Biochemist: The target is a DUF2218 domain-containing protein from Roseobacteraceae, possibly just one domain of it: MQLHSTFSTQRGGRYLSALCHHFGRKVEAWCDADTGWVTFPFGRCDLKQDVSGLRLVISATSQADLDRVVQVVTSHLERFAFLEHPELEWNHPAETSPSAMSEPTPHH

The starting binder is a nanobody: QVKLQESGGGLVQPGGSLRLSCASSVPISSFFMIGWYRQAPGKQRELVAGIVDNDILIYADSVKGRFTISRDDAKNTVFLQMNSLTTEDTAVYYCNANEADYDYERDYWGQGTQVTVSS

The predicted pose of the binder on its target:
């Protein structure tokens, strides 16, 4: 089960590093300049940044655990990006079948 | 059990300076965020300055360049140096600390210290 979100910012690399470094004190995490991940006991967050912002993909095996990853990641990002007033929207990925033809994921 | 104690408030003339202190009963490094909020009469409480993840300094636009947040880890204390004060800086200033991780989040507030800027 997955959800994704995009945060438009020019500081995506800063927030990617901050999230991975912060959680990495207690859980497995890794990042470089443009990508990263954090593995919680209840799920996972994958991060990617570019000039347009920070892209987040969360995954878990249950809806309850998915909601926990959403809340943890959202609350910490809101603190790191406090003055940018992030408003994260969490959306389902484009079509769940990997063999399906690609369709763009509308959002905004 | 975490306690925050503010000090350093008072009455000052416009253009003057004050230094606020927030003493913590636990190390500053244990907080995800610690800093200062203020509330003027009839207004919403607003962030003034903060330290996020022991690294990132943030300031409200209205105080940038005039206020400086700092810390003394040996004394478990955070400071707010306030320079070039105006009457619009008159407020109760609160120390706030946040403990947060993947499994825990809690906020702590001091009782506040009054800052009054008047001519």

Where do they meet?

Structural biologist: On a largely helical face of the target, where aromatic residues such as F23, F80 and F82 lie among the basic R14, R25, K26 and R79. Numbering runs sequentially along each chain, with no antibody scheme. All the structures and binding changes here are computed predictions, not laboratory measurements.

Biochemist: What does the swap M33E do in the binder's CDR1?

Structural biologist: M33 only grazes target R79. The variant scores far below the starting design, and no reliable pose emerges. So light a contact doesn't explain the loss; perhaps methionine supports the binder's own loops in a way a charged residue cannot.

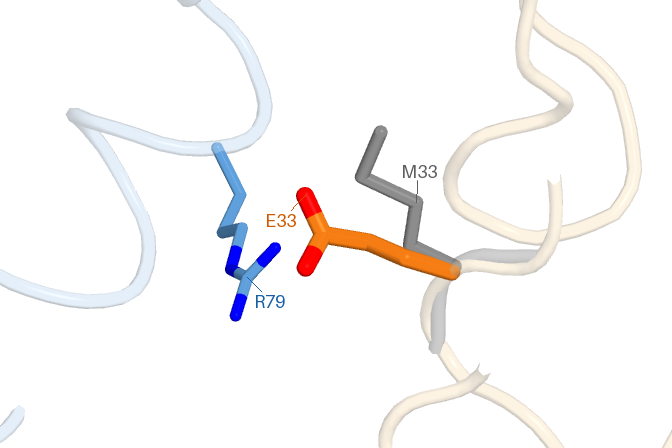
M33E overlaid on the earlier pose beside target R79, with the old side chain gray, the new one orange and the target residue blue. Each close-up shows one of several predicted models, with close polar atoms joined by dashes; the text goes by what most predictions agree on, which may be fewer bonds.

Biochemist: And N98L, in CDR3?

Structural biologist: N98 rests against target R79. The predicted effect is positive, making this the best design so far. Leucine lies against the same arginine, and probably suits the hydrocarbon stretch of that side chain better than a polar amide does.

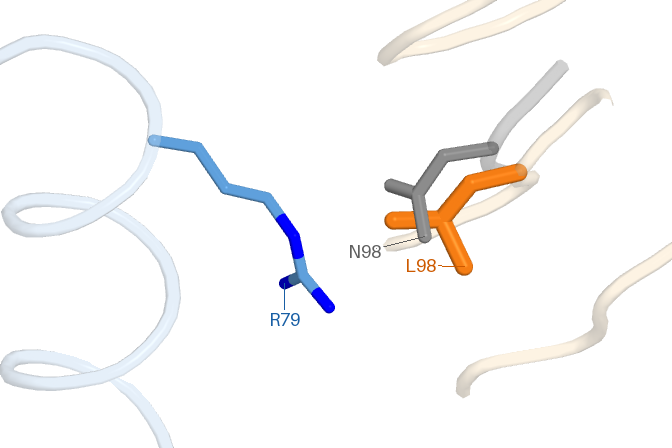
N98L beside target R79.

Biochemist: With L98 kept, what about Y104T in the same loop?

Structural biologist: Y104 just brushes target K26. This variant scores above the N98L design, so both swaps carry forward. Threonine makes no lasting target contact, but binder A100 regains a backbone hydrogen bond to target H22, while binder M33 loses its packing against R79. A smaller residue may let CDR3 settle more comfortably.

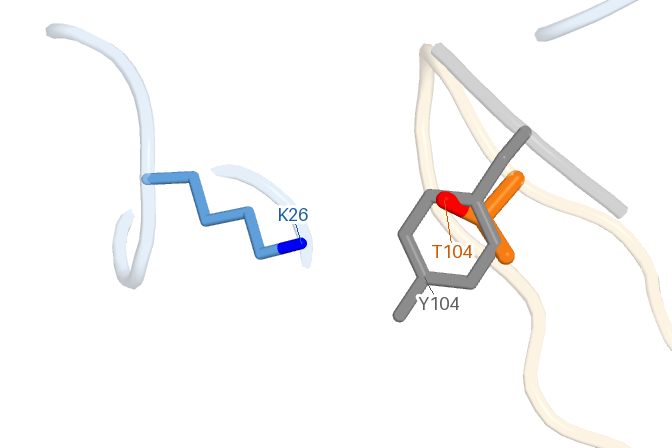
Y104T with target K26.

Biochemist: How does D101L fare on that background?

Structural biologist: D101, also in CDR3, leans on target K26. The variant scores below the best design so far, even though leucine reaches target H22 and F23 as well as K26. The added contact may not make up for removing a negative charge beside a lysine.

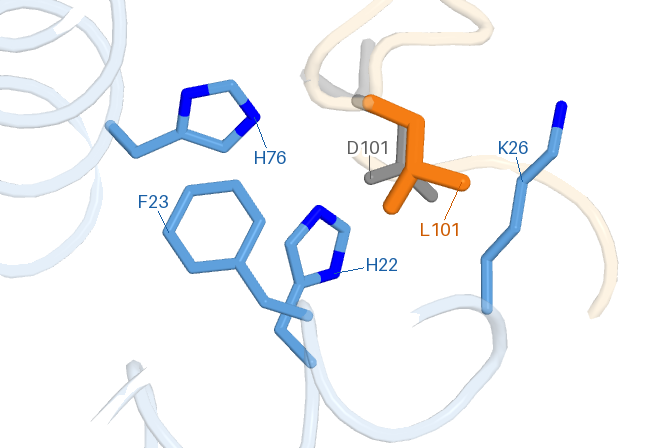
D101L among target H22, F23, K26 and H76.

Biochemist: What about D103Q, two residues along?

Structural biologist: D103 forms a salt bridge with target K26. The predicted effect is strongly negative. Glutamine finds no steady partner on the target, and binder D101 pairs with K26 instead. The lost bridge is a tempting explanation, but these contacts alone don't establish the cause.

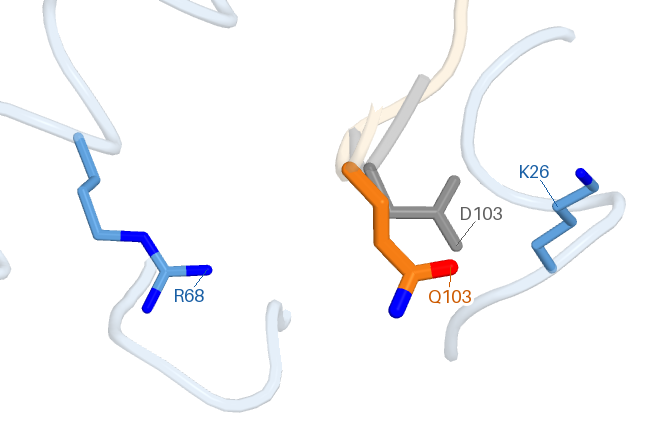
D103Q with target K26 and R68.

Biochemist: Over in CDR2, what happens with I58R?

Structural biologist: I58 sits against target F82 and L83. The swap scores below the best design so far. Arginine keeps the F82 contact but not L83, and binder D53 loses its hydrogen bond to target H22. A long, positive side chain may be unwelcome so near target R79.

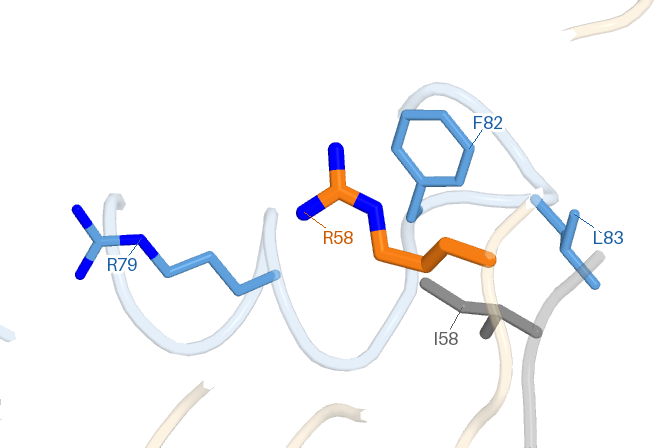
I58R beside target R79, F82 and L83.

Biochemist: And I56F, in that same loop?

Structural biologist: I56 touches target R14 and F80. Here the predicted effect is positive, and F56 joins L98 and T104 in the best design so far. The ring keeps both contacts and extends to target Y15 and A18, probably filling that patch more completely. Binder D55 also gains a salt bridge to target R14, and the binder's framework residue D61 gains a hydrogen bond to target H85.

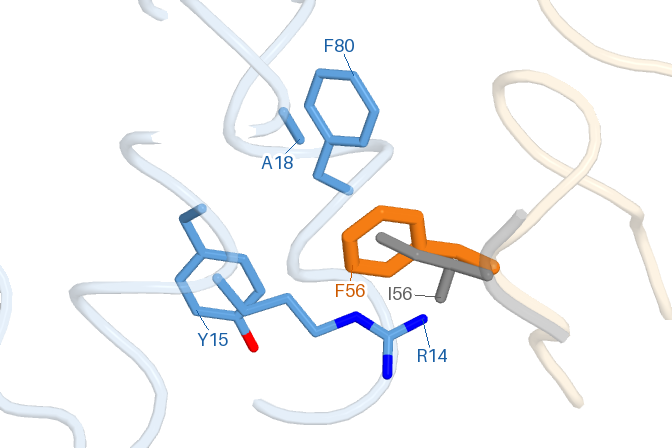
I56F among target R14, Y15, A18 and F80.

Biochemist: What does D55E do next door?

Structural biologist: D55 holds that salt bridge to target R14. The variant scores about level with the best design so far, so aspartate stays. Glutamate makes the same bridge, suggesting that the flexible arginine accommodates an acid of either length.

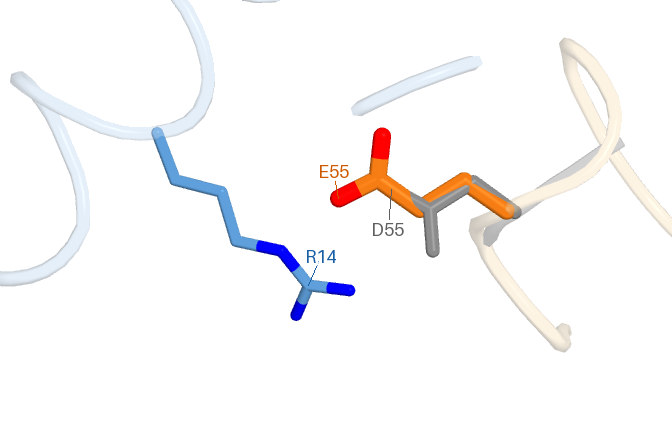
D55E beside target R14.

Biochemist: Back in CDR3, how about Y102Q?

Structural biologist: Y102 nestles among target F23, K26, V27, F40, P41 and F42. The variant scores far below the best design so far, and cannot be placed on the target with confidence. This mostly nonpolar pocket probably needs a broad ring, whose surface a slender, polar glutamine cannot supply.

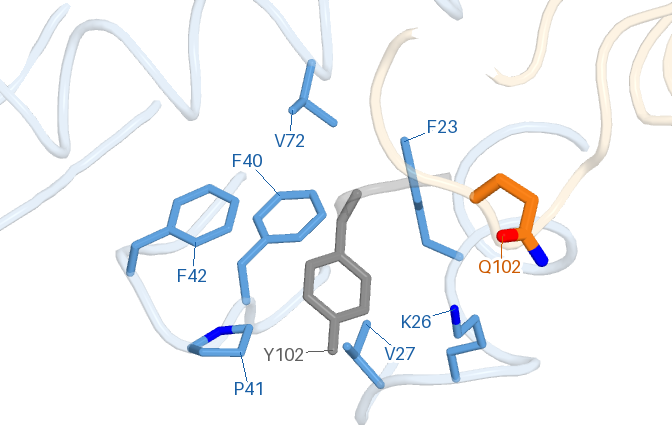
Y102Q overlaid on the earlier pose, with target F23, K26, V27, F40, P41, F42 and V72.

Biochemist: And its neighbor, with D101G?

Structural biologist: D101 still lies against target K26. The predicted effect is large and negative. The binder shifts, with the glycine backbone hydrogen-bonding to target H22 and H76. Binder D53 gains a hydrogen bond to target H21, and binder D107 a salt bridge to target R79. However, binder F32 comes away from target H76 and R79, and binder V52 also leaves R79. Glycine may loosen the loop, trading useful packing for polar contacts, and like leucine it removes the charge near K26.

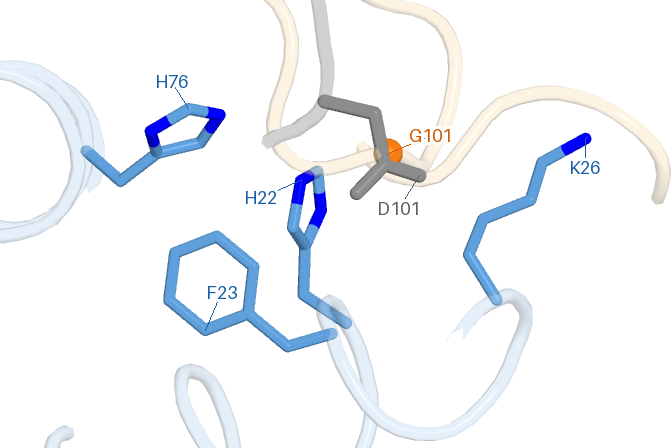
D101G with target H22, F23, K26 and H76.

Biochemist: What comes of F32D in CDR1?

Structural biologist: F32 fits against target H22, H76, R79 and F80. This swap scores far below the best design so far, leaving no trustworthy pose. Aspartate is probably too small to span those residues, and its charge would be costly to bury.

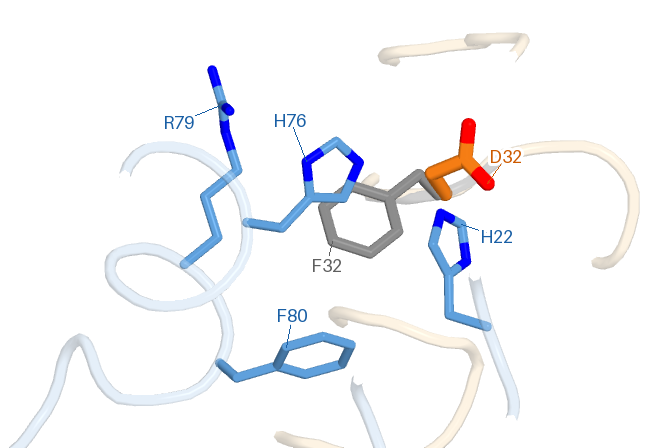
F32D overlaid on the earlier pose, with target H22, H76, R79 and F80.

Biochemist: How does I58M compare?

Structural biologist: The isoleucine contacts target F82 and L83. The predicted effect is essentially neutral, and I58 stays. Methionine touches only F82, so the L83 contact seems dispensable.

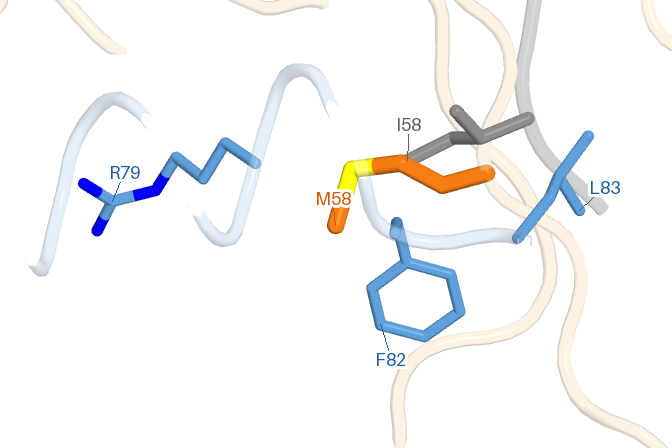
I58M beside target R79, F82 and L83.

Biochemist: What about A100D in CDR3?

Structural biologist: A100 hydrogen-bonds to target H22 through its backbone. The variant scores below the best design so far. Aspartate forms a salt bridge with target R79, and binder D101 forms one with target K26, but binder Y102 loses contact with target F23. The new pairings may pull the loop enough to disturb the tyrosine's fit.

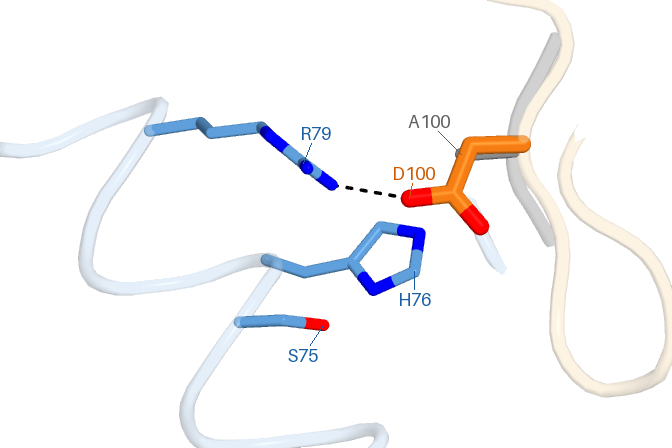
A100D with target S75, H76 and R79.

Biochemist: And D103L?

Structural biologist: This again replaces the aspartate paired with target K26. It scores about the same as the best design so far and isn't carried forward. Leucine only skims target R68, while binder D101 takes over the K26 bridge. The same handover occurs with glutamine, so the D103 bridge seems not to be essential, and the contacts don't explain why the two variants differ so much.

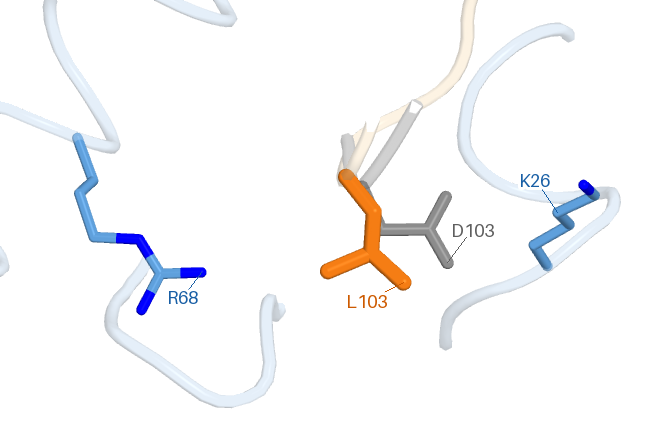
D103L with target K26 and R68.

Biochemist: What happens with L98D?

Structural biologist: L98 lies along target R79. The predicted effect is negative. Aspartate makes a salt bridge to R79, but binder E105 loses its own bridge to that arginine, and binder A100 loses its hydrogen bond to target H22. The new acid may simply compete with an existing partner while giving up leucine's nonpolar packing.

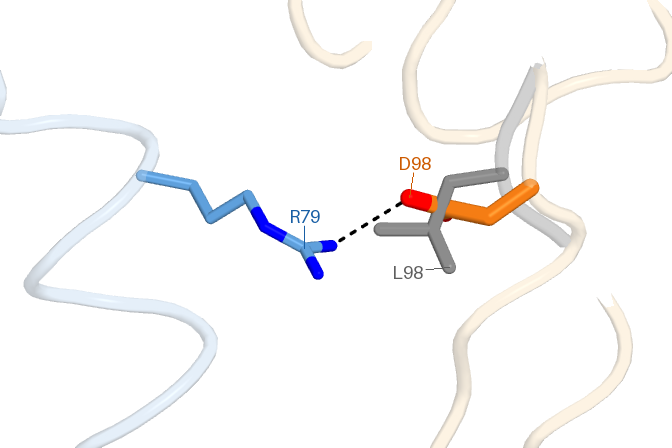
L98D beside target R79.

Biochemist: How about I58N in CDR2?

Structural biologist: I58 starts against target F82 and L83, as before. The prediction hardly changes, so isoleucine remains. Asparagine keeps the F82 contact and adds a hydrogen bond to the backbone of target R79. Since both methionine and asparagine manage without L83, arginine's drawback is more likely its charge or bulk.

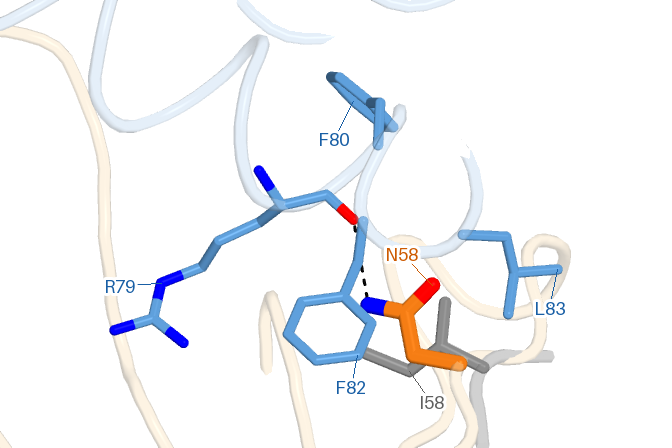
I58N among target R79, F80, F82 and L83.

Biochemist: And F56K?

Structural biologist: F56 covers target R14, Y15, A18 and F80. The variant scores far below the best design so far. Lysine puts a positive charge close to target R11 and R14. Binder D55 loses its bridge to R14 and binder D61 its bond to target H85, though binder D101 gains a bridge to target K26. Repulsion and the loss of the ring's packing probably both contribute.

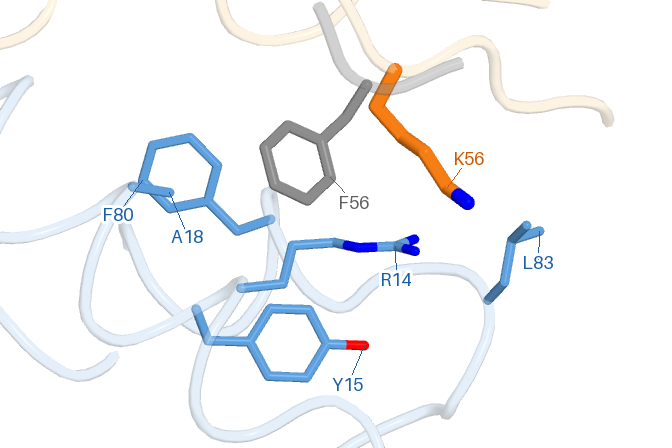
F56K among target R14, Y15, A18, F80 and L83.

Biochemist: Which design comes out best overall?

Structural biologist: The one carrying N98L, Y104T and I56F. It scores far above the starting design, and its interface is predicted with confidence: QVKLQESGGGLVQPGGSLRLSCASSVPISSFFMIGWYRQAPGKQRELVAGIVDNDFLIYADSVKGRFTISRDDAKNTVFLQMNSLTTEDTAVYYCNALEADYDTERDYWGQGTQVTVSS

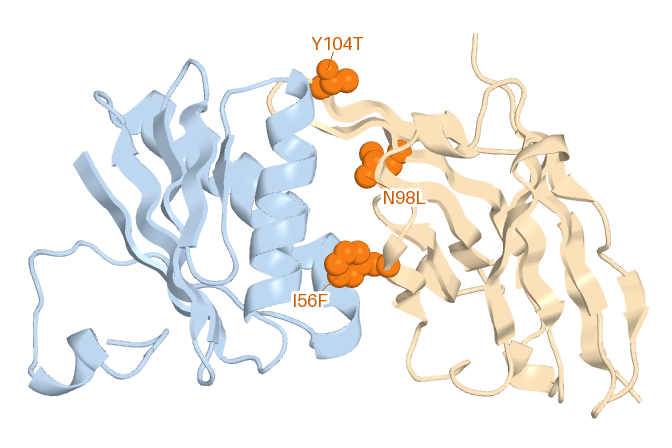
The whole final complex, with the target pale blue, the binder pale orange and the side chains from I56F, N98L and Y104T as orange spheres.

Biochemist: So what does this target want from a binder?

Structural biologist: The predictions favor an aromatic residue in each binder CDR: F32 against target H22, H76, R79 and F80; F56 over target R14, Y15, A18 and F80; and Y102 in the pocket around target F23, F40 and F42. Beside target R79, they favor keeping methionine at binder position 33 and placing leucine at 98. Elsewhere in CDR3, they prefer alanine to aspartate at 100, aspartate to leucine or glycine at 101, and threonine to tyrosine at 104.

Around that packing, binder acids D53, D55, D103 and E105 pair with target R25, R14, K26 and R79, respectively. There is some latitude in the binder: position 55 accepts either acid, 58 accepts isoleucine, methionine or asparagine, and 103 tolerates leucine, though not glutamine.

The predictions argue against positive charges at binder positions 56 and 58, and against trading the aromatic rings for polar side chains. They also disfavor new acids at 32, 33, 98 and 100. Even on this basic surface, a new salt bridge does not ensure better predicted binding, particularly when existing contacts are lost along the way.